Reading side-chain swaps in a minibinder for a DUF4242 protein

The binder covers a helical face of a DUF4242 domain-containing protein from Pseudomonadota, along with a nearby strand tryptophan and the target's C-terminal tail. All structures and binding outcomes here are computed predictions, with nothing measured in an assay.

Target sequence: MNLFVIRRPSAWASLQELEAAGAKSAKVAKEQMSGTVSWIRSYVVHEPDGRIGTFCIYEAKDGEAIRDHAKRVGMPGEEFYPVADTVIIRNDPMTAAA

Starting binder, 94 residues: SEEERAEKNSKLLTAFAREAIKALKKGGPEELAKRFGIDLSKYESAEEFEEDFIYRAAFKLNRYSQTKEFAKLSEEQVKEKVEELLEEVLKNLQ

Backbone model:
């Protein structure tokens, strides 16, 4: 499997909508696409338009697996980048209070 | 350190969540839905509702476990917060 960064811009109006999508994302990956996608982490971002989007880090068999997973979940999956290398200076800090 | 407290609290959260979810599931998915006023017509089955709850609970707990607030909680506060967040998930499904 290969590492990918997936950009999902402005897909959600709220964190509650994201929670619903996140639940379905995990379910599809585990129950339908085990061995072809594996969710690692997501950076949830505030978009300039006031909505919520993500940068998601996945292992996936290929780009078609990323598109297929996104289609089954009903979220953006058209923009992704195979990772050439990873540089870690230090671990991510903990997030601010919710 | 903050990282050491977060690690300790994450282990506690996992243990408390497993026990709380086990208790909630004890009477079966139809009983759980009835208790929290969940409209099962939105799902293909009561089992589908239960899976949706479990995946949403996991997502919500994971998000909270990444916060500085969570890292500062006492063991009893972690237990209380787990129960609170699980209830919030169920209420949002009403």
């Amino acid at each position: 499997m290969n590492l990918f960064v997936i950009r999902r811009p402005s897909a959600w109006a709220s964190l509650q909508e994201l929670e619903a999508a996140g639940a379905k994302s995990a379910k599809v990956a585990k129950e339908q696409m085990s061995g072809t996608v594996s969710w690692i982490r997501s950076y949830v971002v505030h978009e300039p338009d006031g909505r919520i989007g993500t940068f998601c880090i996945y292992e996936a068999k290929d780009g078609e697996a990323i598109r297929d997973h996104a289609k089954r979940v009903g979220m953006p999956g058209e923009e992704f980048y195979p990772v050439a290398d990873t540089v870690i200076i230090r671990n991510d800090p903990m997030t601010a209070a919710a | 350190s903050e990282e050491e407290r977060a690690e300790k609290n994450s282990k506690l959260l996992t243990a408390f969540a497993r026990e709380a979810i086990k208790a909630l599931k004890k009477g079966g998915p139809e009983e759980l839905a009835k208790r929290f006023g969940i409209d099962l017509s939105k799902y293909e089955s009561a089992e589908e509702f239960e899976e949706d709850f479990i995946y949403r609970a996991a997502f919500k707990l994971n998000r909270y476990s990444q916060t500085k607030e969570f890292a500062k909680l006492s063991e009893e506060q972690v237990k209380e917060k787990v129960e609170e967040l699980l209830e919030e998930v169920l209420k949002n499904l009403q």

Each step alters the working design, the best binder so far. Residues belong to the binder unless marked as the target's.

Problem: In helix 3, Y55 lies against target A23, A26 and K27 and hydrogen-bonds to target E31, while R56 rests on target E19, A20 and A23. What's the verdict on Y55M/R56V?

Solution: Unfavorable, with much weaker binding predicted and no reliable pose. Methionine lacks the ring and hydroxyl, and valine lacks arginine's reach, so either could be responsible.

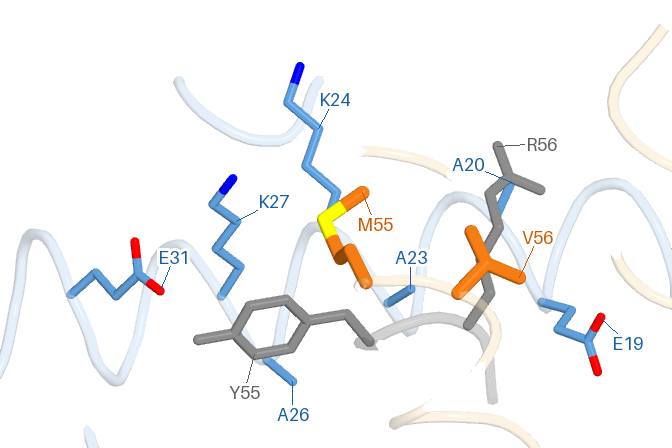
Y55M/R56V near target E19, A23, K27 and E31, with old side chains gray, new ones orange and target residues blue. Throughout, dashed lines are the polar contacts of just the one model drawn; the discussion ignores those that don't recur across predictions.

Problem: Late in helix 3, S65 grazes target M94, and Q66 forms backbone hydrogen bonds with target T95. With S65D/Q66E, is binding tightened or loosened?

Solution: Greatly loosened, by the look of the prediction, which leaves the binder's placement uncertain. Two adjacent negative charges may sit badly against this uncharged stretch of tail.

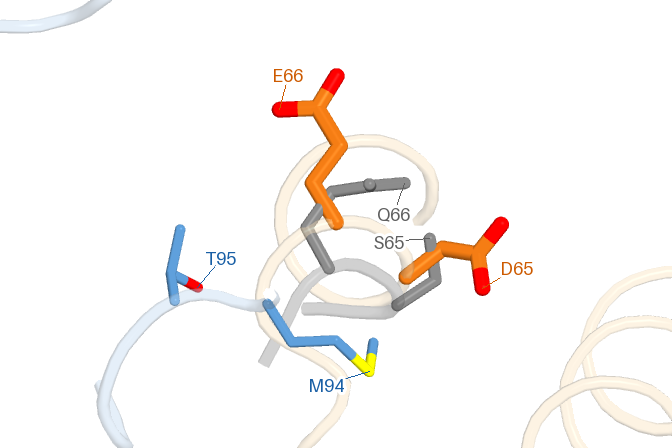
S65D/Q66E laid onto the earlier design's pose, beside target M94 and T95.

Problem: D52 in helix 3 brushes target A23, and the loop residue T67 lies against target A96 and A97. Does D52F/T67Y reduce the binder's hold?

Solution: Yes, the predicted hold falls sharply, and no convincing complex emerges. The large rings may crowd places that suit smaller side chains.

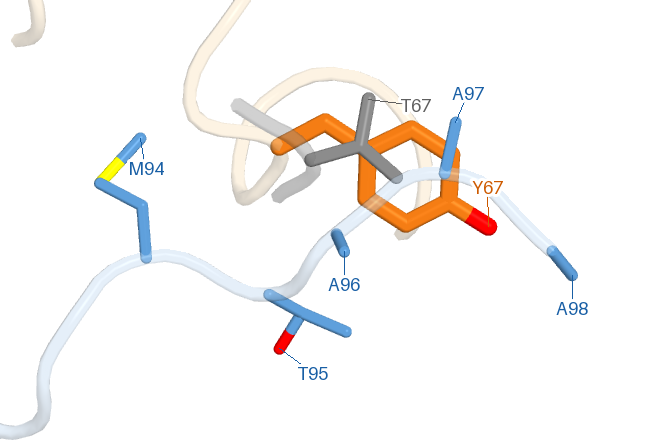
T67Y with target residues M94 through A98.

Problem: R56 covers target E19, A20 and A23, and Q66 bonds to target T95. Would R56I/Q66S compromise the hold?

Solution: Yes, the modelled hold weakens, with no dependable pose. Serine can still offer backbone bonds, so suspicion leans toward the shorter, uncharged isoleucine.

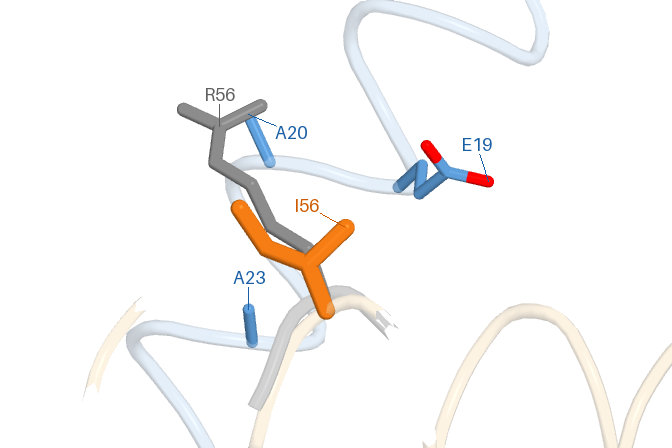
R56I facing target E19, A20 and A23.

Problem: Q66 and helix 4's K68 both bond backbone to backbone with target T95, and K68 also rests on target M94. With Q66T/K68F, does the binder hold on any differently?

Solution: Not really; the prediction is about the same, and the working design stays. Both backbone-to-backbone bonds survive, as they need no particular side chain. F68 packs against target M94 and T95, perhaps offsetting the loss of position 66's other bond and A6's contact with target M94.

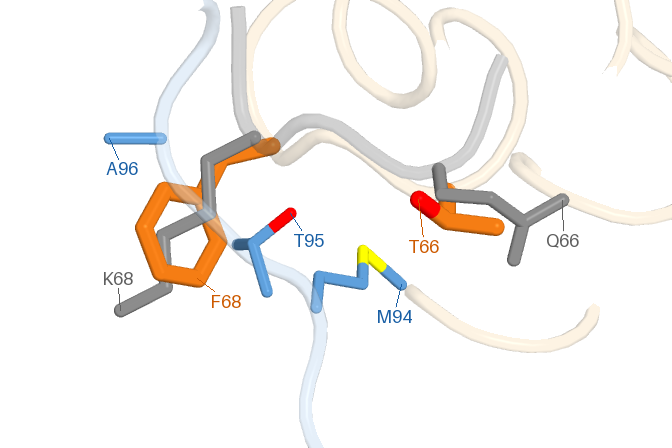
Q66T/K68F alongside target M94, T95 and A96.

Problem: In helix 3, E51 forms a salt bridge with target K27 but sits near the like-charged target E31, while A58 has no steady target contact. Would E51D/A58E be an upgrade?

Solution: Yes, a predicted upgrade, and this becomes the working design. D51 keeps the bridge and now also packs against target K27, though target E31 remains close. The shorter acid may fit better, but E58, still without steady contact, could contribute indirectly.

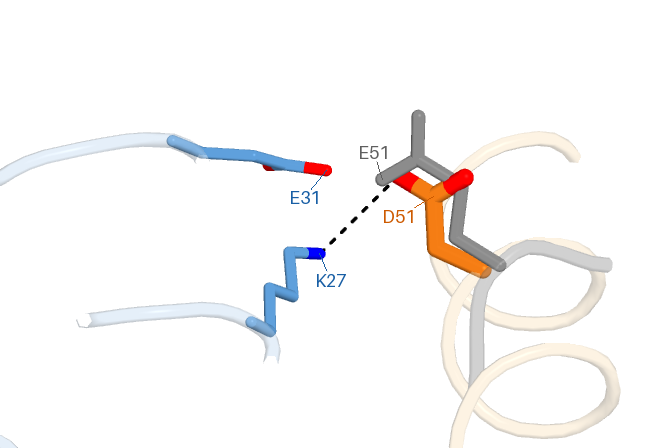
E51D next to target K27 and E31.

Problem: F59 in helix 3 nestles among target L18, E19, G22 and W39, and T67 touches target A97. What's the verdict on F59M/T67V?

Solution: Unfavorable, with weaker binding predicted. V67 keeps its contact, but M59 reaches only target G22 and W39. Also lost are K60's salt bridge to target E19, R56's contact with target A23 and A6's with target M94. A flat ring probably fills the space over the glycine better than a flexible chain.

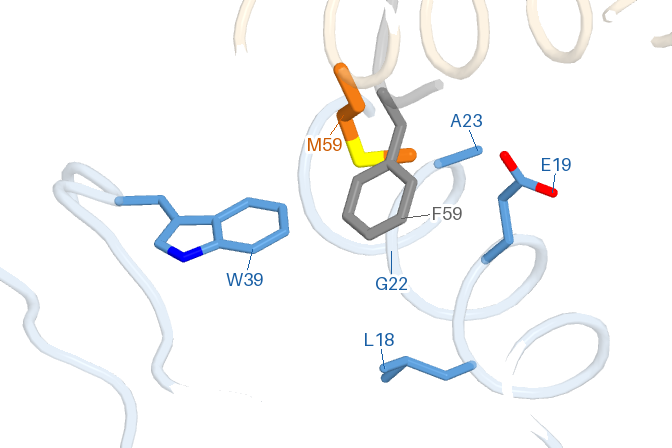
F59M among target L18, E19, G22 and W39.

Problem: Y55 spans target A23, A26, K27 and E31, and R56 touches target A20 and A23. With Y55G/R56H, is binding tightened or loosened?

Solution: Much loosened in the model, which cannot place the binder with confidence. Glycine removes the whole side chain and tends to destabilize helices, and histidine may add to the damage.

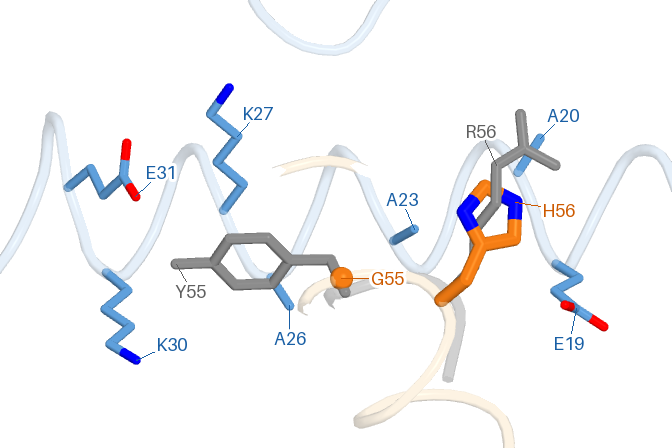
Y55G/R56H opposite target A20, A23, A26, K27 and E31.

Problem: F59 contacts target L18, E19, G22 and W39, while Y64, further along helix 3, leans on target A98. Does F59T/Y64A reduce the hold?

Solution: Yes, the computed hold drops steeply, and the pose is in doubt. Losing two rings likely strips away nonpolar packing, with Y64's share unknown.

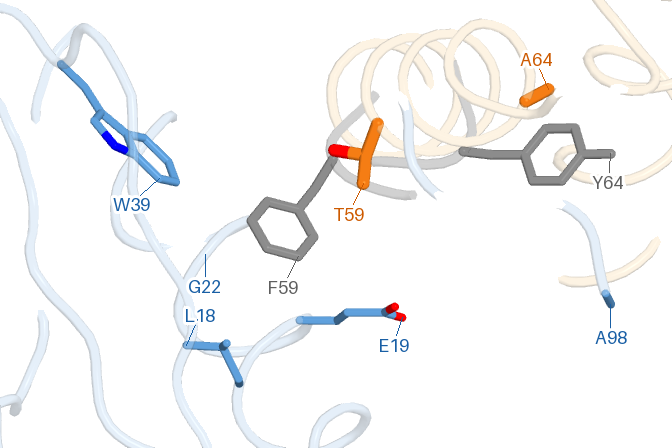
F59T/Y64A with target L18, G22, W39 and A98.

Problem: Y55 packs along the target helix and bonds to target E31, and K68 meets target M94 and T95. Would Y55W/K68V compromise the hold?

Solution: Yes, severely, according to a prediction that yields no trustworthy pose. Tryptophan is bulkier and lacks tyrosine's hydroxyl, so being aromatic may not suffice. Valine could also fit poorly against the tail.

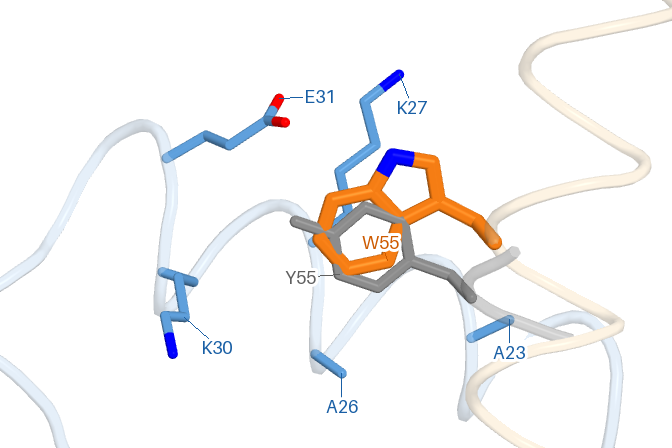
Y55W near target A23, A26, K27 and E31.

Problem: D51 pairs with target K27 near target E31, and T67 rests on target A97. With D51H/T67M, does the binder hold on any differently?

Solution: Yes, it is predicted to lose some hold. H51 only grazes target E31, and M67 only skims target M94 and T95. The lost salt bridge and tail packing seem to outweigh any relief from charge repulsion.

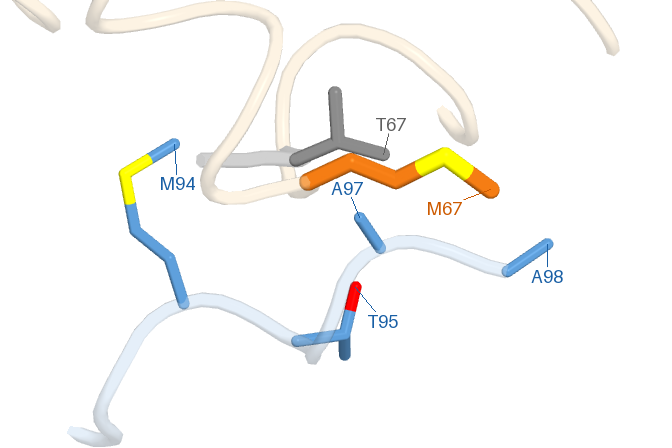
T67M beside target M94, T95, A97 and A98.

Problem: The loop residue I38 has no steady target contact, while K60 in helix 3 packs against target E19 and forms a salt bridge with it. Would I38V/K60R be an upgrade?

Solution: Yes, a large predicted upgrade, and the new working design. R60 keeps both interactions, V38 stays off the interface, and D51 loses its packing on target K27 but keeps the bridge. These contacts don't explain the gain. Arginine's broad charged group may grip glutamate better, or valine may act through the binder's fold.

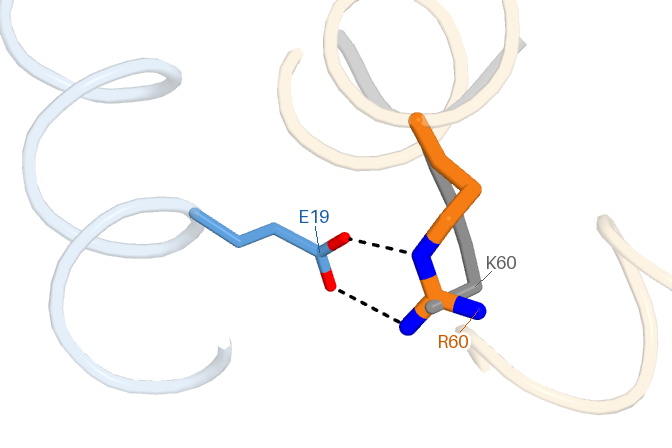
K60R facing target E19.

Problem: E48 in helix 3 brushes target K27, and R60 pairs with target E19. What's the verdict on E48Q/R60H?

Solution: Unfavorable, as predicted binding weakens. H60 packs against and hydrogen-bonds to target E19 without a salt bridge, a plausible cost. Q48 settles on target K27, E44 bridges to that lysine while nearing target E31, D51 switches to target K30, and Y55 leaves target A26.

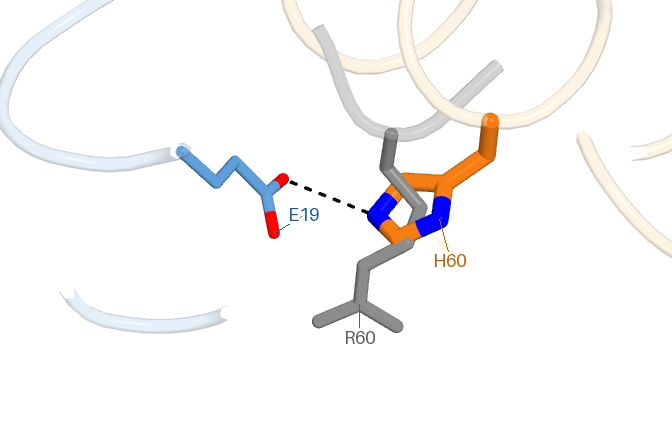
R60H next to target E19.

Problem: Again E48 skims target K27 and R60 bridges to target E19. With E48F/R60V, is binding tightened or loosened?

Solution: Loosened, by the look of the model. F48 makes only glancing contact, and V60 merely packs against target E19. R56 takes over the salt bridge, apparently without replacing what a positive charge at 60 supplies.

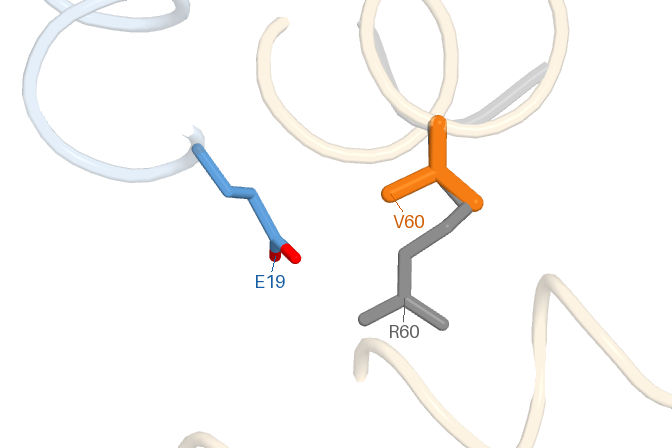
R60V near target E19.

Problem: E2 in helix 1 and K68 both rest on target M94, and K68's backbone bonds to target T95. Does E2W/K68A reduce the hold?

Solution: Yes, the predicted hold is reduced. A68 keeps the backbone bond, but it and A6 lose contact with target M94, which W2 only brushes. Thinner packing around the methionine is the likely cause.

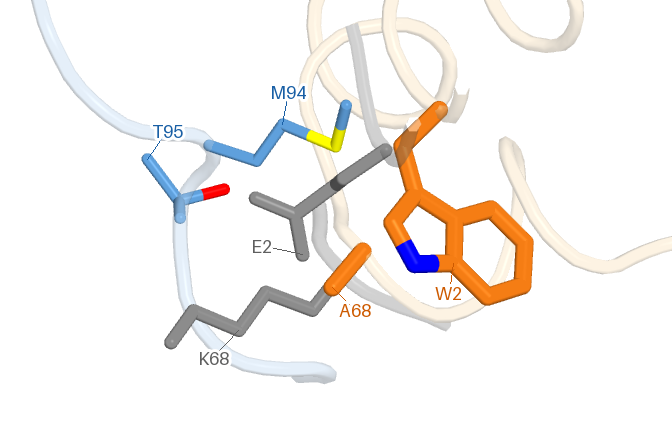
E2W/K68A around target M94 and T95.

Problem: R63 in helix 3 lightly touches target L15 and E19, and E69 in helix 4 grazes target A98. Would R63E/E69Q compromise the hold?

Solution: Yes, the modelled hold suffers badly, and no reliable pose remains. Reversing the charge near target E19 may cause repulsion, although E69Q could contribute.

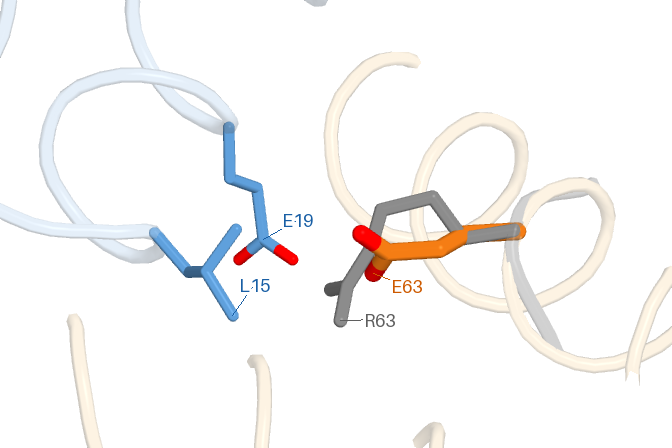
R63E laid onto the earlier design's pose, near target L15 and E19.

Problem: R56 lies over target E19, A20 and A23, and R63 skims target L15 and E19. With R56Q/R63K, does the binder hold on any differently?

Solution: Yes, it is predicted to lose much of its hold, with no settled placement. Lysine preserves the charge at 63, which points tentatively to R56Q, though arginine's shape may matter at both positions.

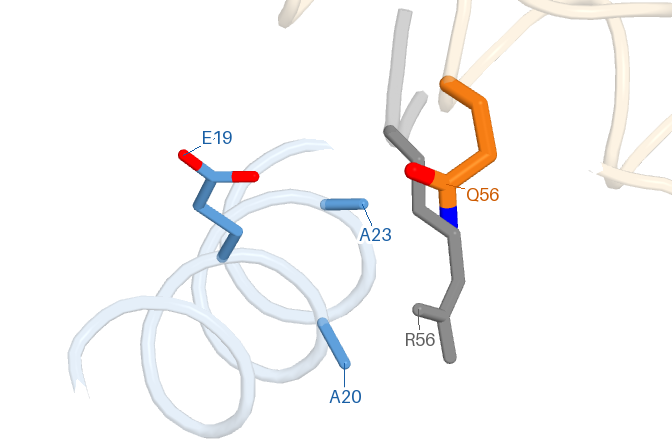
R56Q opposite target E19, A20 and A23.

The best design carries I38V/E51D/A58E/K60R. It has a confidently modelled interface and is predicted to bind far better than the start.

Final sequence: SEEERAEKNSKLLTAFAREAIKALKKGGPEELAKRFGVDLSKYESAEEFEDDFIYRAEFRLNRYSQTKEFAKLSEEQVKEKVEELLEEVLKNLQ

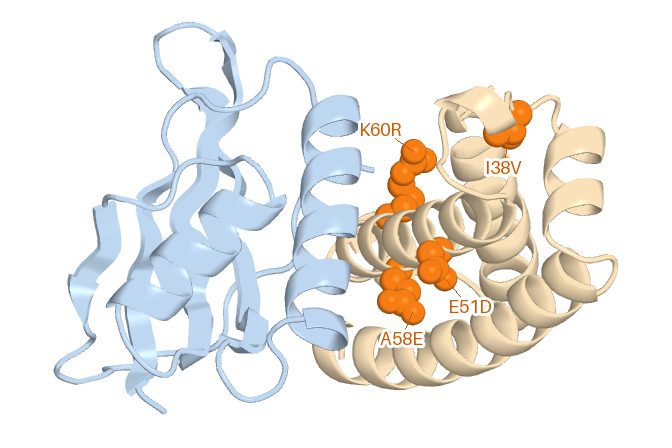
The final complex, with the target pale blue, the binder pale orange and side chains that differ from the start as orange spheres.

The predictions favor a binder whose helix 3 carries two aromatic anchors: F59 over target L18, G22 and W39, and Y55 along target A23 to K30, bonding to target E31. Around them they favor a short acid at 51 for target K27, arginine at 60 for target E19, and arginines at 56 and 63. At the tail, they favor backbone bonds from 66 and 68 to target T95, with enough side chain at 68 to pack against target M94.

They disfavor replacing either anchor or R56, removing the charge at 51 or 60, adding acids at 63, 65 or 66, and putting bulky residues at 67. Because every swap came with a partner, each of these preferences remains an inference.